# Fitting a nanobody to an antibiotic biosynthesis monooxygenase

This site on an antibiotic biosynthesis monooxygenase from Alphaproteobacteria mixes aliphatic and aromatic side chains with charged and polar ones, spread over strands and helices. A binder has to cover the nonpolar surface while offering partners to any polar groups it takes out of water.

Target sequence: MIIVNGKIETGTAEDIERVSAALRARMERTRQEPGCIDYSFAIEVGAPNVMHVLEKWESEDALNTHLQVPDEAFSQAIATANVKSASIIAYTATGERVLR

Starting nanobody (VHH): QVQLQESGGGLVQAGGSLRLSCAASERTVILGQVGWFRQAPGREREFLAQIDIGYGIPYYAESVKDRTTISRDNAKNTVYLEMNNLNADDTGIYFCAAIRNGTSLEDGVADYWGQGTQVTVSS

Computed backbone of the complex, before any changes:
């Protein structure tokens, strides 16, 4: 199982708002892909120019297949978001423990 | 082992544009970042731009950001660099580079380097 965790900082909150339709469309399409368990963008409380990425995939093959899916509309939109920094990391998880 | 191959170099007139391609020998999705550097004769290699493969988020050196575009096409395992308003100072060898596990190429540390492609800007 693969967990993807990311943090993206834009110049302003308006930069995220401007691309929000593209973000929603990406989530809708990706959630229907084989092996996608969870796929979400979230705004950080108290930092409206900071967005978190939360993804969960059944396998590395599912993630790699997803990364090969063409999504030019998303790529073009995110290029206009005035991203100042980004860190997005995939982790291999060997188990789960329910906390609530 | 990933091999990177640059193409699209050559002679360009001042004020013109370049479009370079970096083709990977394996699927680019196994890489974290792919980027471009250049080296003018007698100078150190200079970072120009990078793009993350997963999301396509670009990052540019300040000196070139207003006239440079980096993009990627994961289906073709290729990363592109476009640069406009070229001048003589843009003459040099342009290198593609990639890092598998990292967030930045800016310090010049990369896992893979291409052979380079020559760009020469004429007046």
């Amino acid at each position: 199982m693969i967990i993807v965790n990311g943090k993206i900082e834009t110049g302003t909150a308006e930069d995220i708002e401007r691309v929000s339709a593209a973000l929603r469309a990406r989530m809708e399409r990706t959630r229907q892909e084989p092996g996608c368990i969870d796929y979400s963008f979230a705004i950080e409380v108290g930092a409206p120019n900071v967005m978190h990425v939360l993804e969960k995939w059944e396998s590395e093959d599912a993630l790699n297949t997803h990364l090969q899916v063409p999504d030019e509309a998303f790529s073009q939109a995110i290029a206009t978001a005035n991203v100042k920094s980004a860190s997005i990391i995939a982790y291999t998880a060997t188990g789960e423990r329910v906390l609530r | 082992q990933v091999q990177l191959q640059e193409s699209g170099g050559g002679l360009v007139q001042a004020g013109g544009s370049l479009r370079l391609s970096c083709a990977a020998s394996e699927r680019t999705v196994i890489l974290g970042q792919v980027g471009w550097f250049r080296q003018a004769p007698g100078r150190e290699r200079e970072f120009l731009a990078q793009i993350d493969i997963g999301y396509g988020i670009p990052y540019y050196a300040e000196s070139v950001k207003d006239r440079t575009t980096i993009s990627r096409d994961n289906a073709k395992n290729t990363v592109y660099l476009e640069m406009n308003n070229l001048n003589a100072d843009d003459t040099g060898i342009y290198f593609c580079a990639a890092i598998r596990n990292g967030t930045s190429l800016e310090d010049g540390v990369a896992d893979y380097w291409g052979q380079g492609t020559q760009v020469t800007v004429s007046s």

Numbering is sequential along each chain, with no antibody scheme applied. Every structure here is predicted, and every binding outcome is computed from those structures rather than measured. Each mutant is built on the baseline, the best design so far, and compared with it.

## 1. Y55R and G56M

Introduced into the starting binder, Y55R and G56M are a large setback for predicted binding. In the baseline's CDR2 loop, Tyr55 lies against target Phe41, Val53, Phe74 and Ile88 and hydrogen-bonds to Glu55, while binder Gly56 grazes target Ile78. The mutant has no reliable pose, so buried charge and crowding are only possible explanations.

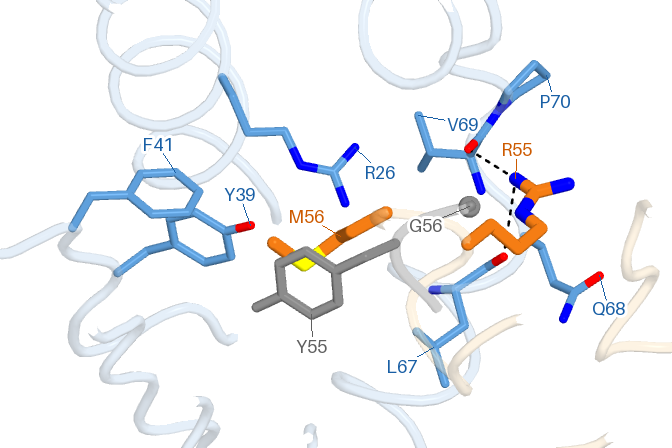
Y55R and G56M near target Tyr39, Phe41 and Leu67, with old side chains gray, new ones orange and target residues blue. The close-ups each come from a single predicted structure, whose polar contacts are dashed; the description keeps to bonds found in a majority of the models.

## 2. Y55G and P58L

The computed effect of Y55G with P58L is strongly unfavorable. CDR2 gives up its aromatic ring and the proline that rests on target Ala79. No convincing complex emerges, and either loss could contribute.

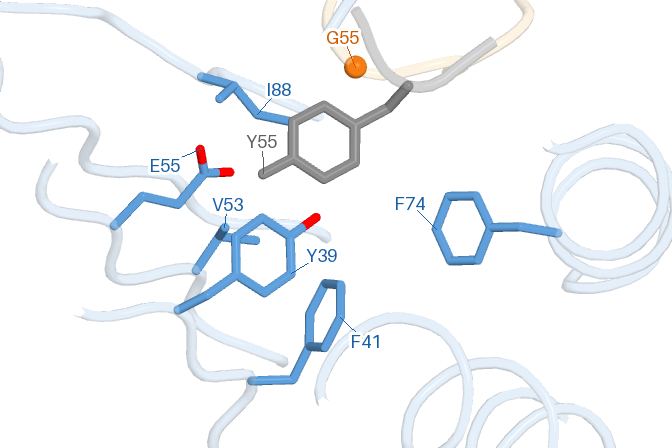
Y55G laid onto the earlier pose, among target Phe41, Val53, Glu55 and Phe74.

## 3. G32L and G54F

G32L and G54F appear to boost predicted binding greatly, and this mutant becomes the baseline. Where binder Gly54 made only glancing contact, Phe54 meets target Leu63, Leu67 and Ile88, and its backbone hydrogen-bonds to Arg26. The pose shifts, bringing binder Ile30 onto target Asn64. Leu32 in CDR1 has no lasting contact, so the ring's burial is the likelier cause, though it is not tested alone.

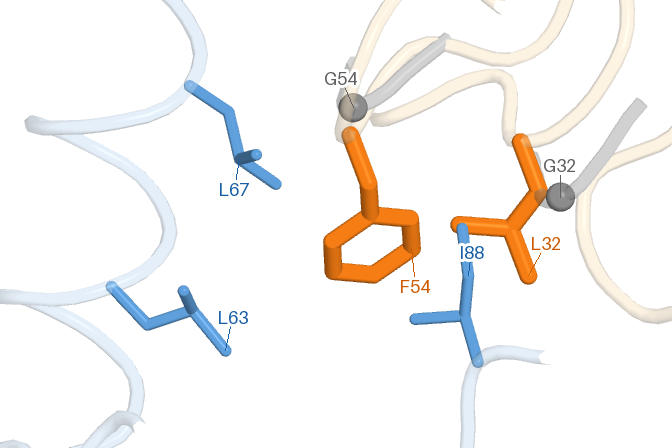
G54F and G32L with target Leu63, Leu67 and Ile88.

## 4. I30P, Y55F and G56P

With I30P, Y55F and G56P, modelled engagement is sharply reduced. The binder loses the hydroxyl that pairs with target Glu55, and the prolines may distort CDR1 and CDR2. Its placement is too uncertain to separate these effects.

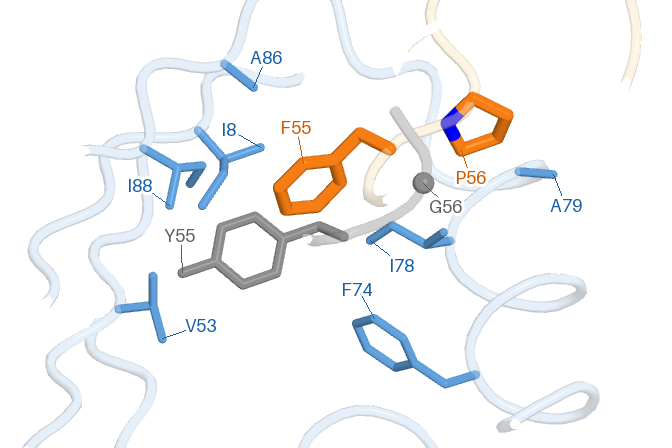
Y55F and G56P near target Ile8, Phe74 and Ile78.

## 5. I30T, D52L and Y55I

The I30T, D52L and Y55I mutant has far lower predicted affinity. Binder Ile55 keeps target Phe74 and Ile88 but misses Ile8, Val53 and Glu55, suggesting insufficient reach. In the shifted pose, binder Thr30 leaves target Asn64, and binder Leu52 only brushes the surface.

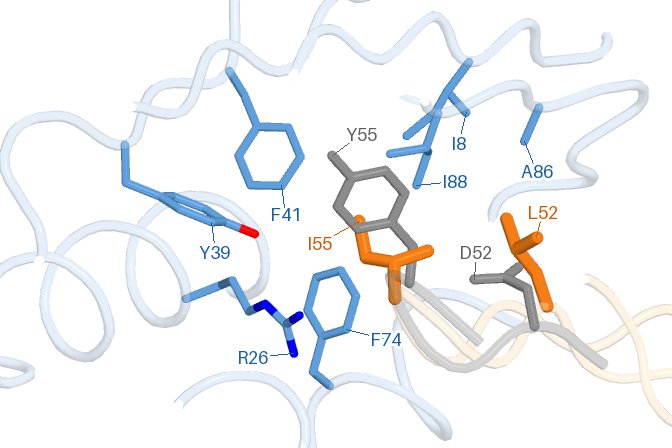
Y55I and D52L with target Ile8, Phe74, Ala86 and Ile88.

## 6. D52V and I53W

After D52V and I53W, computed binding deteriorates severely. In the baseline's CDR2, Asp52 grazes target Ile88 and Ile53 rests on target Leu67. The mutant finds no dependable placement, so contacts cannot explain the loss.

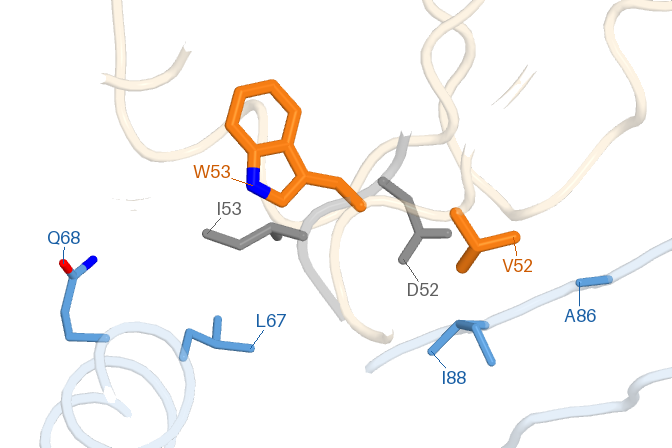
D52V and I53W near target Leu67, Gln68 and Ile88.

## 7. I30N, I53W and Y55F

Together, I30N, I53W and Y55F are a setback for predicted binding. Binder Phe55 preserves the nonpolar packing but cannot hydrogen-bond to target Glu55. Binder Asn30 loses target Asn64, and the bulkier Trp53 only skims target Leu67, so the cost may be shared.

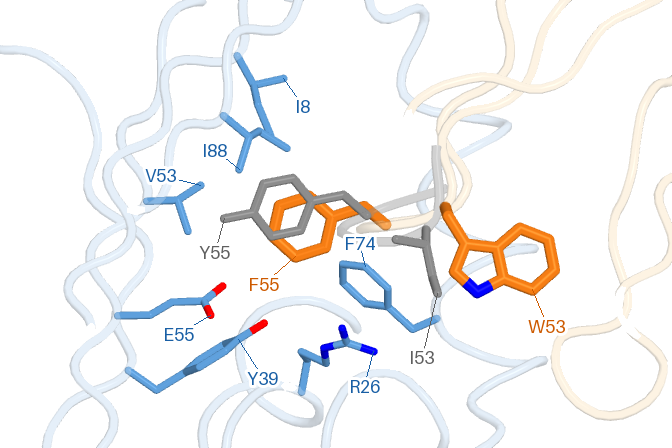
Y55F and I53W with target Val53, Glu55 and Phe74.

## 8. F54Y and Y55H

The modelled effect of F54Y with Y55H is strongly unfavorable. Both CDR2 rings become more polar, which may suit target Leu63, Leu67 and Ile88 poorly, but no trustworthy pose is available to support that reading.

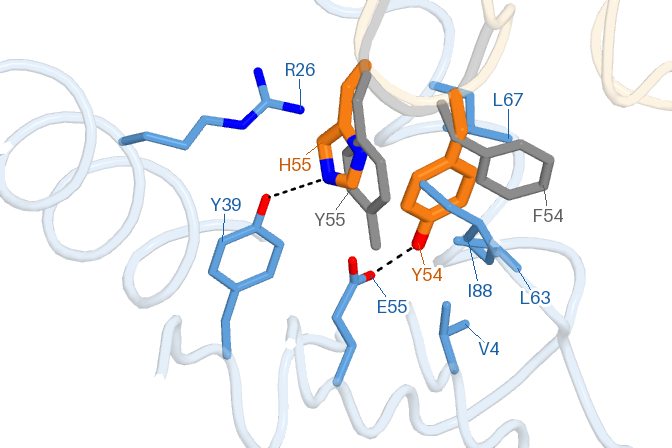
Y55H and F54Y near target Glu55, Leu63, Leu67 and Ile88.

## 9. I53L and G56S

I53L and G56S appear to boost predicted binding, and both are carried forward. Binder Ser56 supplies a small polar side chain that packs against target Ser75 and hydrogen-bonds to it. Binder Leu53 loosens its hold on target Leu67, while Arg27 in CDR1 gains hydrogen bonds to target Asn64 and Gln68. These gains plausibly outweigh the losses, which include a framework hydrogen bond.

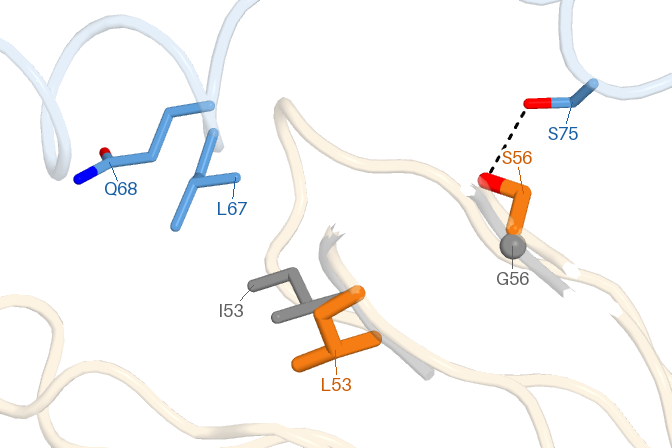
G56S and I53L with target Leu67, Gln68 and Ser75.

## 10. I30E, F54W and Y55F

With I30E, F54W and Y55F, computed engagement is reduced. Binder Ile30 covers target Glu60, Leu63, Asn64 and Leu67; glutamate loses that patch, perhaps through charge repulsion. Binder Trp54 retains its packing and hydrogen-bonds to target Glu55, from which binder Phe55 disengages, but the exchange does not rescue the combination.

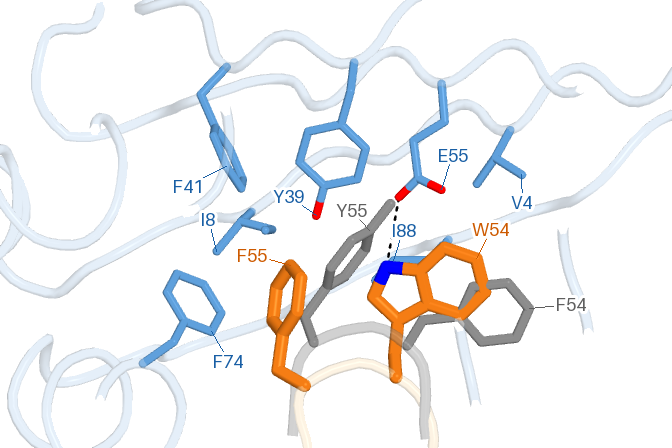
Y55F and F54W among target Val4, Phe41, Glu55 and Phe74.

## 11. L32V and Y55W

The L32V and Y55W mutant has lower predicted affinity. Binder Trp55 occupies much of the tyrosine's pocket without the hydrogen bond to target Glu55, and the shorter binder Val32 loses target Ile88. Extra aromatic area seems not to compensate.

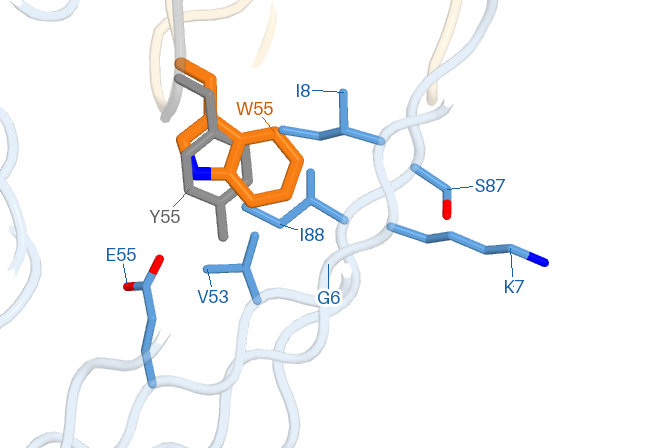
Y55W with target Gly6, Ile8, Val53 and Glu55.

## 12. R27M and Y55T

After R27M and Y55T, modelled binding deteriorates severely. Methionine cannot reproduce the side-chain hydrogen bond from binder Arg27 to target Gln68, and threonine's hydroxyl probably falls short of target Glu55. The mutant's own contacts remain unresolved.

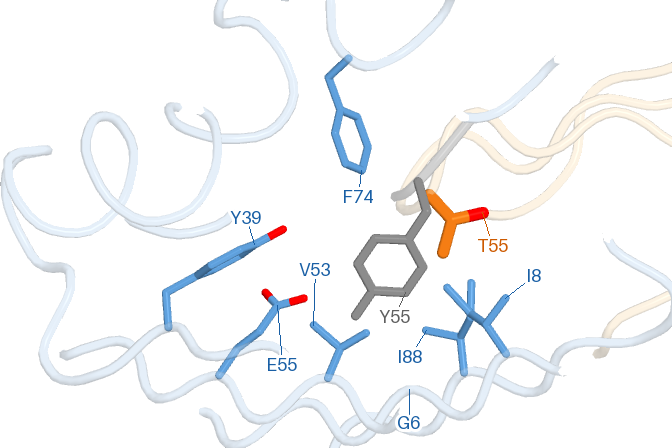
Y55T laid onto the earlier pose, near target Ile8, Val53 and Glu55.

## 13. I30L and F54R

I30L and F54R are a large setback for predicted binding. Binder Arg54 forms a salt bridge with target Glu55 but lies among Leu63, Leu67 and Ile88, where stripping water from its charge may cost more than the bridge returns. Binder Leu30 also covers less of the target helix than isoleucine does.

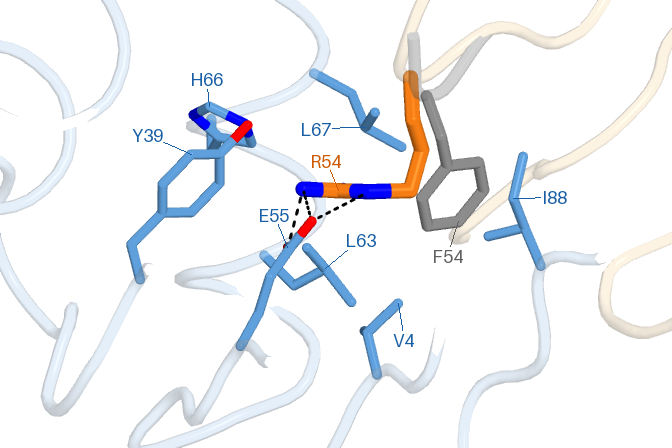
F54R among target Glu55, Leu63, Leu67 and Ile88.

## 14. Y55G and S56D

The computed effect of Y55G with S56D is strongly unfavorable. The binder loses a pocket-filling ring, and a charged residue replaces the serine paired with target Ser75. Without a credible pose, their shares are unknown.

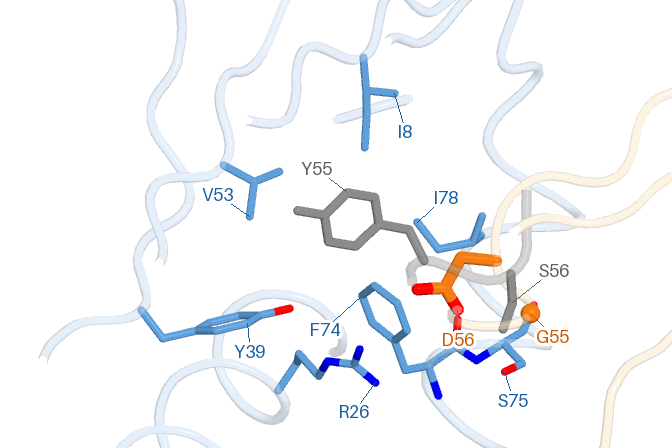
Y55G and S56D laid onto the earlier pose, near target Phe74, Ser75 and Ile78.

## 15. R27S, T28K and Q33E

R27S, T28K and Q33E appear to boost predicted binding, and all three CDR1 mutations join the baseline. Binder Thr28 only grazes target Asn64, whereas Lys28 reaches a salt bridge with target Asp61. Binder Ser27 gives up target Gln68 but keeps the backbone hydrogen bond to Asn64, and binder Glu33 makes no stable contact. The new charge pair is a plausible cause, though not isolated.

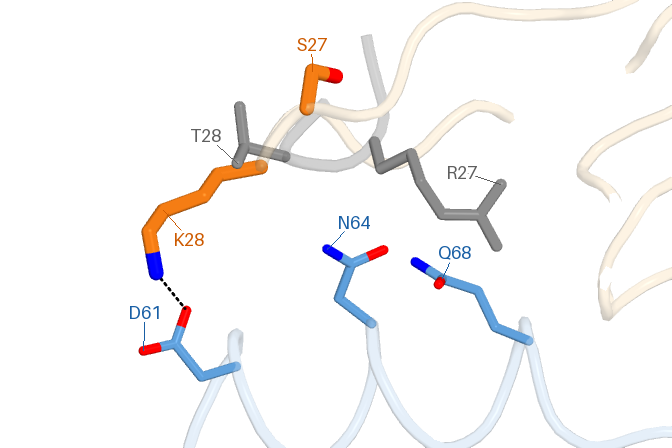
R27S and T28K with target Asp61, Asn64 and Gln68.

## 16. K28S, L32M and Y55W

With K28S, L32M and Y55W, modelled engagement is sharply reduced. The salt bridge to target Asp61 and the hydrogen bond to Glu55 both vanish, while binder Met32 merely brushes target Leu67. The drop is steeper than in mutant 11, consistent with a role for binder Lys28, although the mutants differ in other ways.

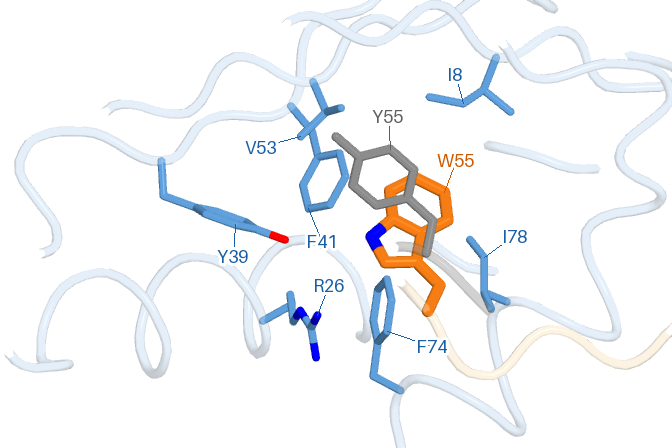
Y55W near target Ile8, Val53 and Phe74.

## 17. Y55F and S56A

The Y55F and S56A mutant has far lower predicted affinity. Only two hydroxyl groups are removed, and the ring still sits among nonpolar residues, but the hydrogen bonds to target Glu55 and Ser75 disappear. Binder Ile30 also leaves target Glu60 and Leu63, suggesting that one or both hydroxyls help position the wider interface.

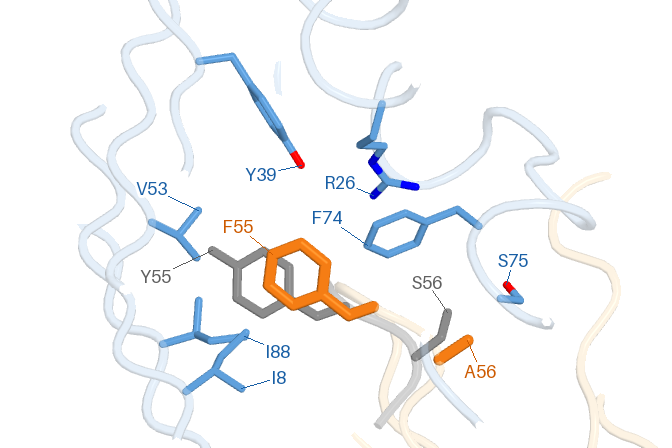
Y55F and S56A with target Val53, Phe74 and Ser75.

## 18. K28E, F54Y and Y55L

After K28E, F54Y and Y55L, computed binding deteriorates severely. Reversing the charge at binder position 28 removes the salt bridge to target Asp61, and binder Leu55 misses target Gly6, Val53 and Glu55. Binder Tyr54 picks up a hydrogen bond to that glutamate, apparently too little to compensate.

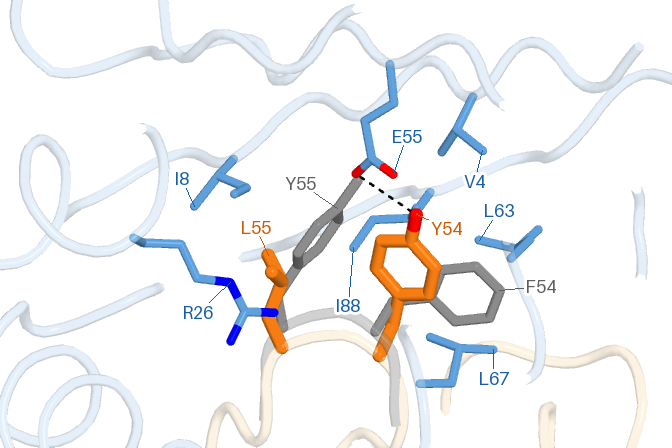
Y55L and F54Y among target Val4, Glu55, Leu63 and Ile88.

## The resulting design

Mutant 15 is the best overall, with predicted binding far better than the start. It carries R27S, T28K, G32L, Q33E, I53L, G54F and G56S.

Final sequence: QVQLQESGGGLVQAGGSLRLSCAASESKVILLEVGWFRQAPGREREFLAQIDLFYSIPYYAESVKDRTTISRDNAKNTVYLEMNNLNADDTGIYFCAAIRNGTSLEDGVADYWGQGTQVTVSS

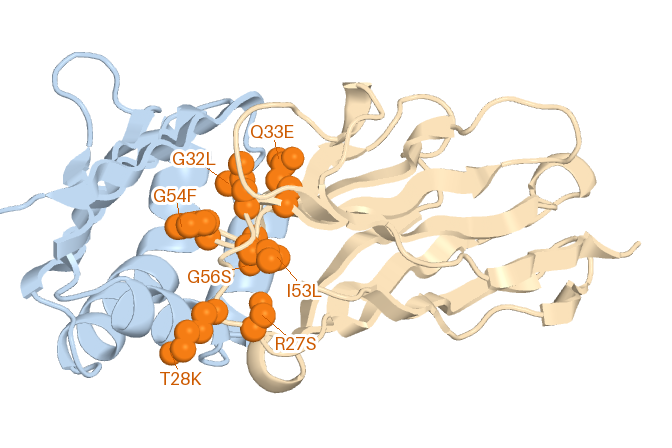
The final complex, with the target pale blue, the binder pale orange and side chains that differ from the start as orange spheres.

## What this target wants

The predictions favor adjacent aromatic rings in CDR2: Phe54 against target Val4, Leu63, Leu67 and Ile88, and Tyr55 among target Ile8, Val53 and Phe74, with a hydrogen bond to Glu55. Every mutant replacing either ring fares worse, though each also carries other mutations.

Around this core, they favor a small hydroxyl at binder position 56 for target Ser75 and a positive charge at position 28 for target Asp61. Binder Ile30 covers the helix around target Leu63, and binder Ile57 meets target Ile8, Ile78 and Val83. The binder's backbone at position 27 and its framework residues Arg72 and Asn74 add hydrogen bonds.

The predictions argue against charge at binder position 54, acidic residues at 28 or 30, and shortening Tyr55 or removing its hydroxyl. They favor reaching target Glu55 with that tyrosine while keeping the neighbouring ring nonpolar.